Student: The target is a DUF424 domain-containing protein: MPQLRIRHTQGETLVTICDEELIGEKFEEGELKLEVKNSFYEGKEASVEECINALKEATIANLVGSIVKHAIKAQIINPKNVLRIQDVPHAQMARL

The starting nanobody, numbered sequentially along its chain, is: QLQLVESGGGLVQPGGSLRLSCAASGFKFSSFNMAWVRQPHGKGLEYIATIFFFGSDAWYSDSVKGRFTISRDNAKNTLYLQMNSLKPEDTAMYYCAKTSRSGGIFGDIDYKGQGTQVTVSS

A model of the two together, with the target as the first chain:
Amino acid sequence: MPQLRIRHTQGETLVTICDEELIGEKFEEGELKLEVKNSFYEGKEASVEECINALKEATIANLVGSIVKHAIKAQIINPKNVLRIQDVPHAQMARL
Amino acid sequence: QLQLVESGGGLVQPGGSLRLSCAASGFKFSSFNMAWVRQPHGKGLEYIATIFFFGSDAWYSDSVKGRFTISRDNAKNTLYLQMNSLKPEDTAMYYCAKTSRSGGIFGDIDYKGQGTQVTVSS
């Protein structure tokens, strides 16, 4: 199940979404590293629809796991900008 | 050997412009997000701009938004910062940084260069 966290700070809407089972995990492949820190990703259980709605309002987003394919389908994330580290998909977005 | 070499700093009057460059080597530049961070004398590091590895998305702190533009040329392994409308509070050592996908909003700094000094003074 996706974990959704929304933070608002000085004009930014920061959305982080990751699969619950990935929180606290570290992934490494060659030079690439991804740590899914609890302090950054821990949030509330949310549906895919809730996550996609939150992403539409986000100015900064960090995505790890199953939500990435849904964000691609919703045309929020370009599939060419997705990294995979030990088969874990990760994507980021920022709006000016 | 991983290297980040900043250049383009100097002394400039308020309202002036500078363009910083950062030559990168020793890692696959096109795979990493990059950032400019700055350190005013006697103070901590401040993230001022970050650019994603694919080159189209960027973030700016409120202190520089609208005045600075980060860009990258992955074919030349080079990061740039165009600084316009410079103010005395922009005076700092400016560092090019290779960042990780771990950590907070913009990632932890894996490596930063030696820096280039920017001084904005009448």
């Amino acid at each position: 199940m996706p974990q959704l966290r929304i933070r608002h700070t000085q004009g930014e809407t920061l959305v982080t979404i990751c699969d619950e089972e990935l929180i606290g995990e570290k992934f490494e492949e060659g030079e690439l590293k991804l740590e899914v820190k609890n302090s950054f990703y821990e949030g509330k259980e949310a549906s895919v629809e809730e996550c996609i709605n939150a992403l539409k309002e986000a100015t900064i987003a960090n995505l790890v796991g199953s939500i990435v394919k849904h964000a691609i389908k919703a045309q929020i994330i370009n599939p060419k900008n997705v990294l995979r580290i030990q088969d874990v998909p990760h994507a980021q977005m920022a709006r000016l | 050997q991983l290297q980040l070499v900043e250049s383009g700093g100097g002394l400039v009057q308020p309202g002036g412009s500078l363009r910083l460059s950062c030559a990168a080597s020793g890692f696959k530049f096109s795979s990493f997000n990059m950032a400019w961070v700055r350190q005013p004398h006697g103070k901590g590091l401040e993230y001022i701009a970050t650019i994603f590895f694919f080159g189209s998305d960027a973030w700016y702190s409120d202190s520089v938004k609208g005045r600075f533009t980060i860009s990258r040329d992955n074919a030349k392994n080079t990061l740039y910062l165009q600084m316009n409308s410079l103010k005395p509070e922009d005076t700092a050592m400016y560092y090019c940084a290779k960042t990780s996908r771990s950590g907070g909003i913009f990632g932890d700094i894996d490596y930063k260069g030696q820096g280039t000094q920017v001084t904005v003074s009448s």

All structures, and all verdicts on binding, are computed rather than measured.

Does changing binder phenylalanine 54 to leucine and aspartate 57 to tryptophan push affinity up or down?

Tutor: Down, by prediction, so the start remains the running best. Phe54 rests against target Asn81, while Asp57 grazes target Met93 and Ala94. The mutant cannot be placed reliably, so contacts don't explain the loss.

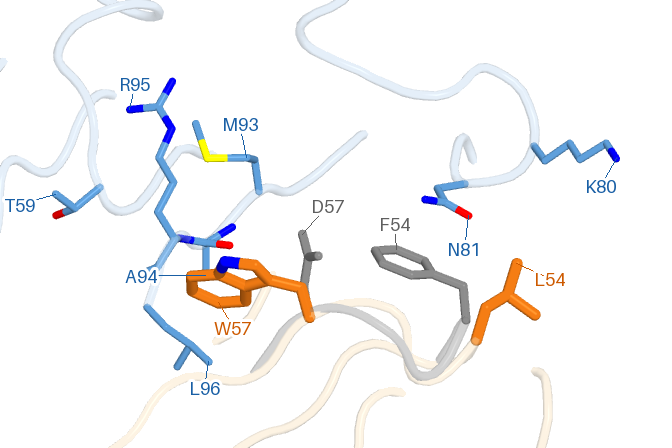
Leu54 and Trp57 overlaid on the earlier pose near target Asn81, Met93 and Ala94, with old side chains gray, new ones orange and target residues blue. The close-ups each come from a single predicted structure, whose polar contacts are dashed; the text follows the consensus of the predictions, so the two can differ.

Student: Would lysine 28 to threonine with serine 31 to leucine compromise the binder's hold?

Tutor: Unlikely; the predicted hold tightens greatly, and both mutations carry forward. The old residues hardly reach the target. Thr28 now hydrogen-bonds to target Glu31 through backbone and side chain, and Leu31 gives target Leu32 a hydrophobic partner. Either could drive the gain.

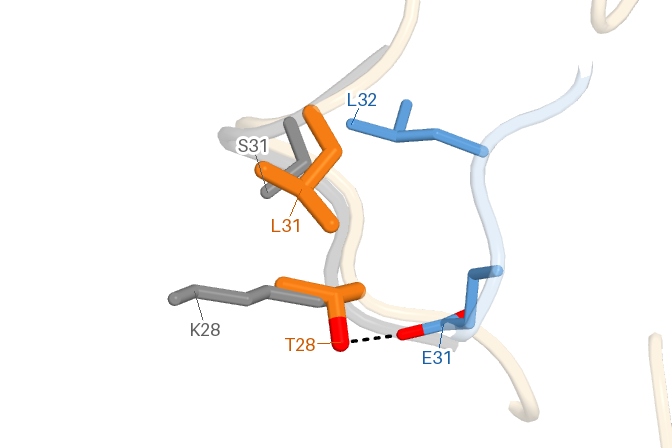
The mutations to Thr28 and Leu31, beside target Glu31 and Leu32.

Student: If phenylalanine 54 to glycine and isoleucine 105 to proline were the only differences, would binding remain the same?

Tutor: No, it is predicted to increase, making this the running best. Gly54 gives up packing against target Asn81, which binder Ser56 and Asp57 now hydrogen-bond. Pro105 retains isoleucine's contact with target Ile60, adding nonpolar Leu14 and Phe40 and a backbone hydrogen bond to Asn62.

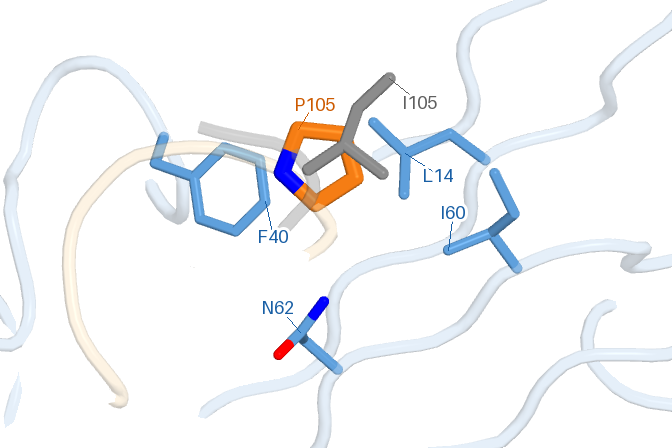
The mutation to Pro105, among target Leu14, Phe40, Ile60 and Asn62.

Student: How do glycine 54 to phenylalanine and aspartate 57 to glutamine alter the interaction?

Tutor: The modelled interaction is diminished. Phe54 again meets target Asn81, but Gln57 bonds to the target's Ala94 backbone instead of Asn81, and binder Ser56 also lets go. Losing those polar links may outweigh the packing.

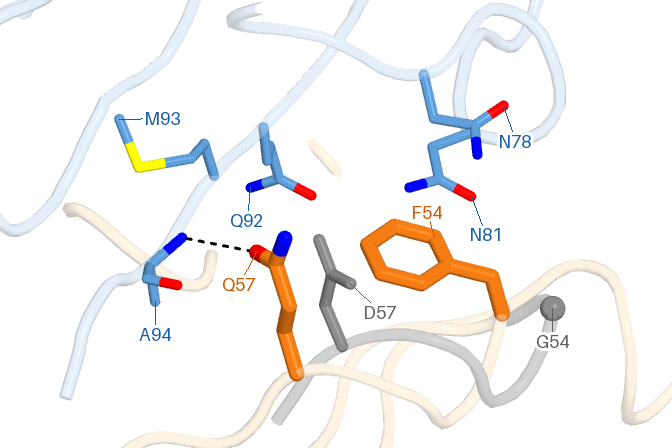
The mutations to Phe54 and Gln57, near target Asn81 and Ala94.

Student: Does the mutant with phenylalanine 53 to lysine and alanine 58 to glutamate show enhanced affinity?

Tutor: No, predicted affinity is greatly diminished, with no dependable pose. Phe53 lies against target Asn81 and Leu83, and Ala58 skims target Ala94 and Leu96. Charges may suit these largely nonpolar spots poorly.

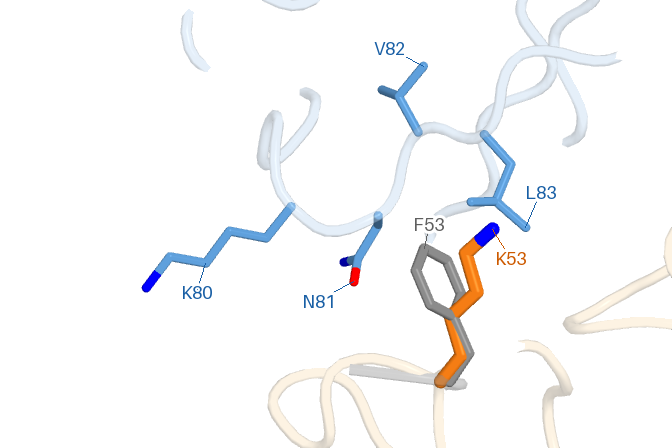
The mutation to Lys53, overlaid on the earlier pose near target Asn81 and Leu83.

Student: How would you describe the impact of phenylalanine 53 to tyrosine, serine 102 to aspartate and glycine 104 to alanine?

Tutor: Strongly negative, the predictions say. Tyr53 keeps its packing and adds hydrogen bonds to the target backbone. However, Asp102 replaces serine's bond to target Glu35 with a nearby like charge, probably repelling it. Ala104 makes little contact, and binder Pro105 loses target Leu14 and Phe40.

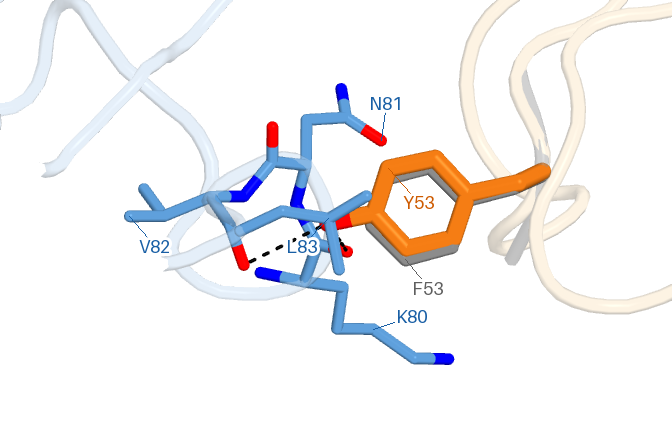
The mutation to Tyr53, beside target Lys80, Asn81, Val82 and Leu83.

Student: I'd welcome your opinion on phenylalanine 32 to tyrosine, arginine 101 to leucine and serine 102 to arginine: affinity up or down?

Tutor: Far down, as computed. The original residues engage target Glu31 and Leu32, Leu83 and His90, and Glu35, respectively. No trustworthy pose emerges for the mutant, so the cause stays unresolved.

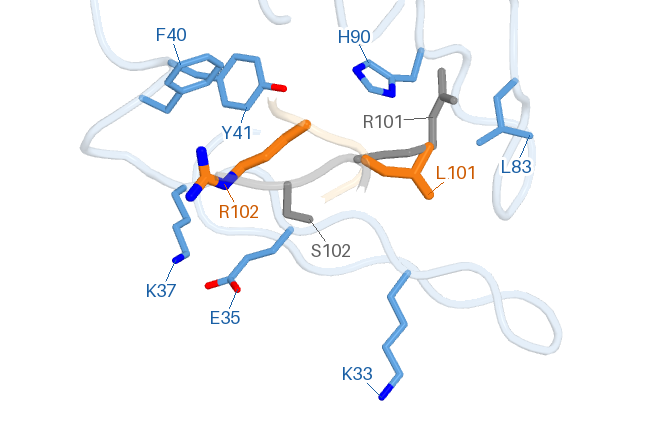
The mutations to Leu101 and Arg102, with target Glu35, Leu83 and His90.

Student: Would leucine 31 to isoleucine with phenylalanine 52 to tryptophan compromise the hold?

Tutor: Yes, it is expected to loosen. Ile31 still touches target Leu32. Trp52 keeps phenylalanine's partners, adding target Ala94 and a bond to the Gln92 backbone, so the contacts don't account for the decline.

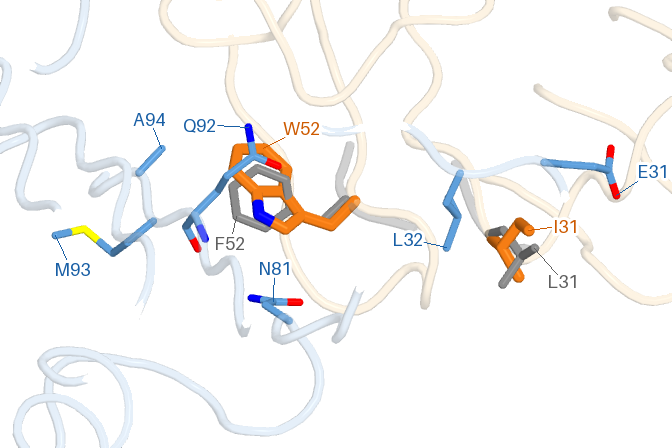
The mutations to Ile31 and Trp52, with target Leu32, Gln92 and Ala94.

Student: With only asparagine 33 to proline and aspartate 57 to proline, would binding stay the same?

Tutor: No, predicted binding falls sharply, and the pose is uncertain. Asn33 and Asp57 hydrogen-bond to target Gln92 and Asn81, respectively. Proline's side chain cannot do that, and its ring may distort the backbone.

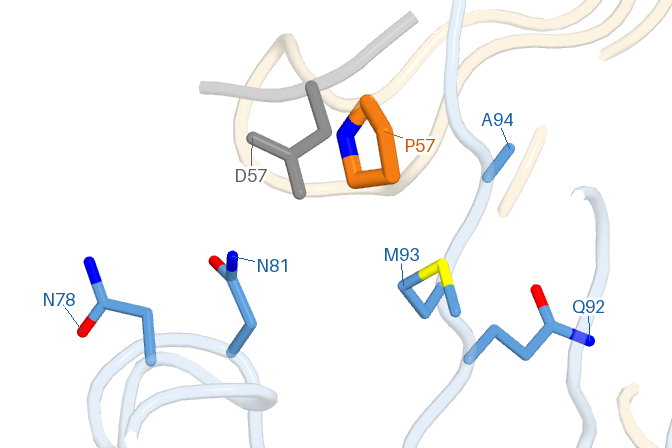
The mutation to Pro57, near target Asn81 and Gln92.

Student: State how aspartate 57 to phenylalanine and proline 105 to phenylalanine alter the interaction.

Tutor: It is greatly diminished in the modelling, with no reliable placement. Phenylalanine cannot reproduce aspartate's bond to target Asn81, and may be too bulky where proline nestles against target Leu14, Phe40 and Ile60.

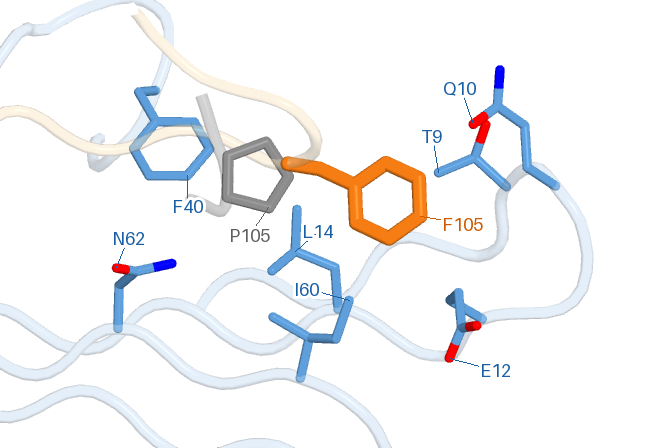
The mutation to Phe105, with target Leu14, Phe40 and Ile60.

Student: Does arginine 101 to serine with glycine 103 to proline enhance affinity over the running best?

Tutor: No, computed affinity drops steeply. Pro103 presses against target Phe40, which glycine only brushes. Ser101 hydrogen-bonds to target Lys33 and His90 but lacks arginine's packing against Leu83 and His90. Binder Asn33, Ser56 and Ser102 also lose hydrogen bonds, suggesting wider disruption.

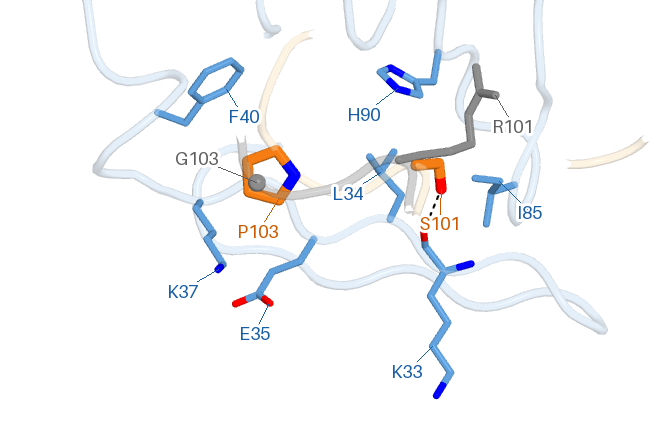
The mutations to Ser101 and Pro103, near target Lys33, Phe40 and His90.

Student: What is the impact of phenylalanine 52 to tyrosine, phenylalanine 53 to leucine and alanine 58 to isoleucine?

Tutor: Very negative, by prediction. Tyr52 adds target Ala94 and Ile58 settles against target Leu96. Leu53 keeps target Leu83 but loses Asn81, which binder Ser56 also releases. Uncovering Asn81 may cost more than the additions repay.

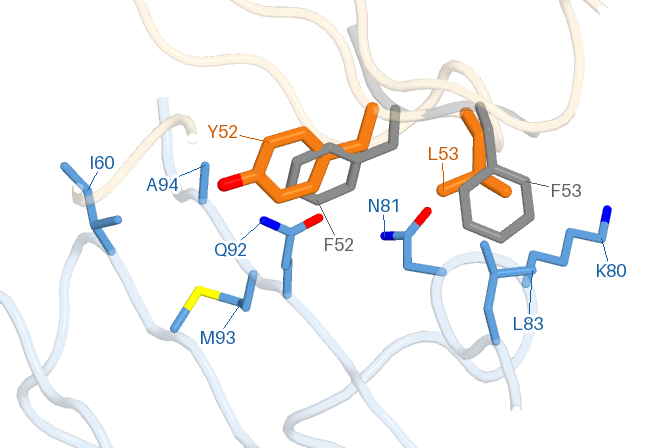
The mutations to Tyr52 and Leu53, near target Asn81, Leu83 and Ala94.

Student: Do phenylalanine 32 to serine and glycine 104 to glutamate push affinity up or down?

Tutor: Far down, in the predictions. Little Ser32 loses the ring's contacts with target Glu31 and Leu32, while Glu104, like glycine, scarcely reaches target Phe40. Binder Arg101 also disengages from target His90.

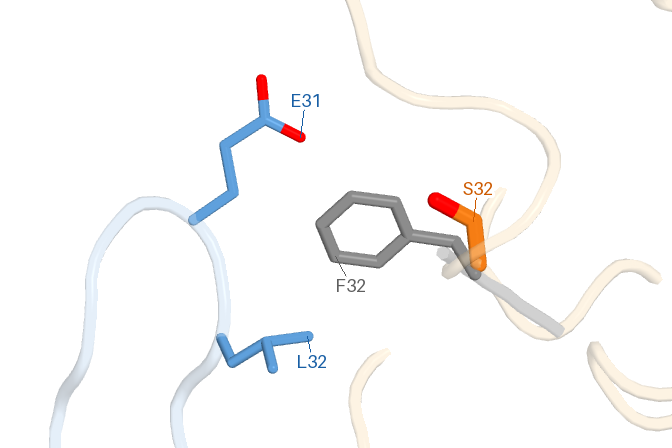
The mutation to Ser32, beside target Glu31 and Leu32.

Student: Would threonine 28 to arginine with alanine 58 to phenylalanine compromise the hold?

Tutor: Yes, the modelled hold weakens. Arg28 keeps the backbone bond to target Glu31 but, despite its opposite charge, replaces threonine's side-chain bond with mere packing. Phe58 leans on target Leu96, while binder Ser56 loses target Asn81.

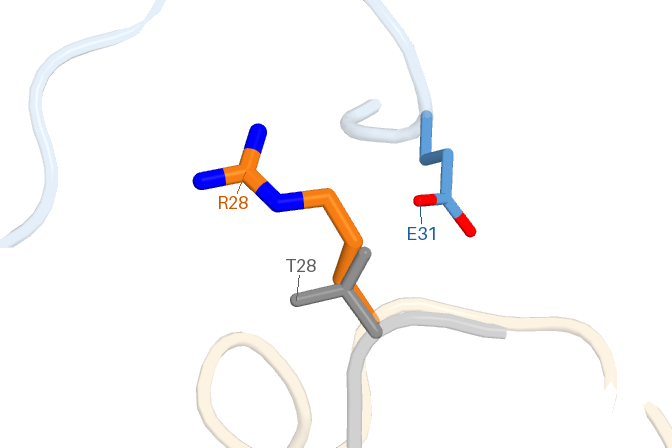
The mutation to Arg28, beside target Glu31.

Student: If arginine 101 to tyrosine and aspartate 108 to glycine were the only differences, would binding be unchanged?

Tutor: No, it is expected to decrease. Tyr101 covers target Leu32, Leu83 and His90 without arginine's hydrogen bonds, and Gly108 forfeits a salt bridge to target Lys37. Either polar loss could matter.

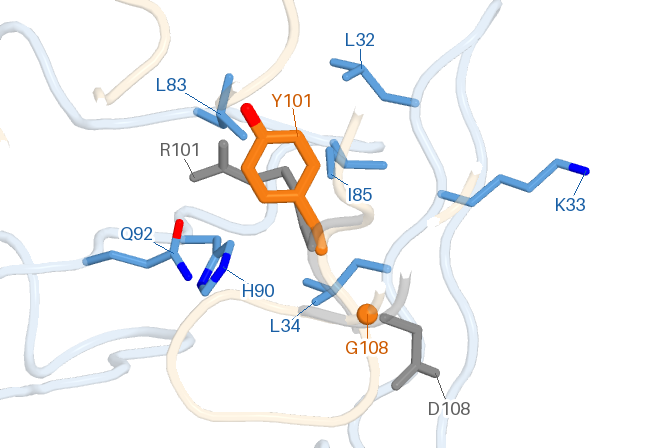
The mutations to Tyr101 and Gly108, with target Leu32, Leu83 and His90.

Student: How do leucine 31 to tyrosine, phenylalanine 52 to leucine and glycine 54 to phenylalanine alter the interaction?

Tutor: The predicted interaction is enhanced, and all three are kept. Tyr31 spans target Glu31 as well as Leu32. Leu52 retains only target Gln92, and Phe54 reaches target Lys80, where glycine has no stable contact. Binder Asp57 and Phe106 gain target Ala94. The smaller Leu52 may let its neighbours settle differently, though no mutation is tested alone.

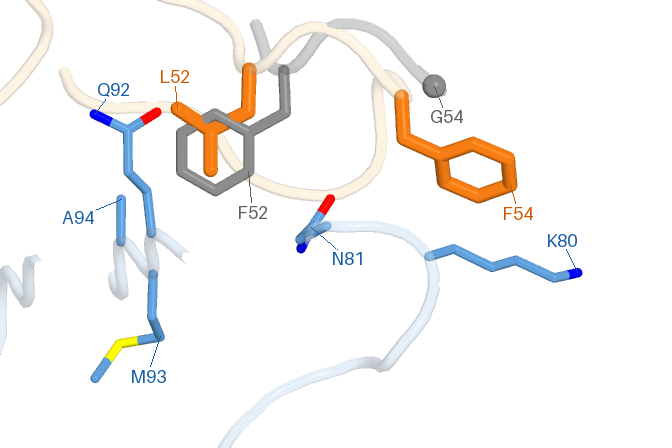
The mutations to Leu52 and Phe54, near target Lys80, Asn81 and Gln92.

Student: Which design is best overall?

Tutor: That last mutant, predicted to bind far better than the start. It carries Thr28, Tyr31, Leu52 and Pro105, with Phe54 restored: QLQLVESGGGLVQPGGSLRLSCAASGFTFSYFNMAWVRQPHGKGLEYIATILFFGSDAWYSDSVKGRFTISRDNAKNTLYLQMNSLKPEDTAMYYCAKTSRSGGPFGDIDYKGQGTQVTVSS

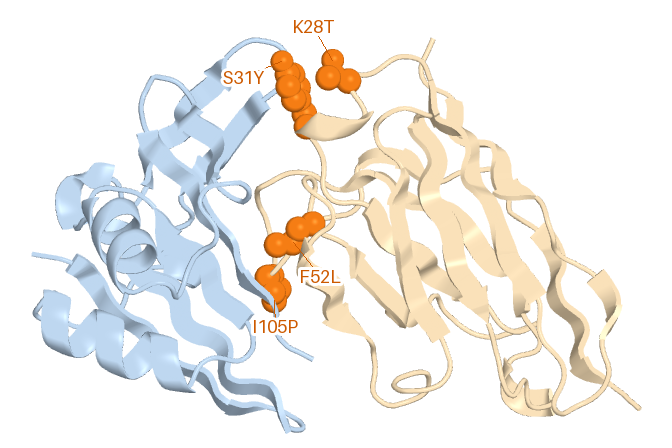
The final complex, target pale blue and binder pale orange, with side chains that differ from the start as orange spheres.

Student: What does this target want from a binder?

Tutor: The mutations come in groups, so individual preferences are inferred. For packing, the predictions favor aromatic rings at binder positions 31 and 32 by target Glu31 and Leu32, phenylalanine at 53 against target Asn81 and Leu83, and compact proline at 105 by target Leu14.

For hydrogen bonds, they favor binder Thr28 with target Glu31, and likewise Asn33 with Gln92, Arg101 with His90, Ser102 with Glu35, and Ser56 and Asp57 with Asn81.

They disfavor negative charge at binder position 102, larger rings at 52, bulky or charged residues at 58, and extra packing gained at the expense of those hydrogen bonds.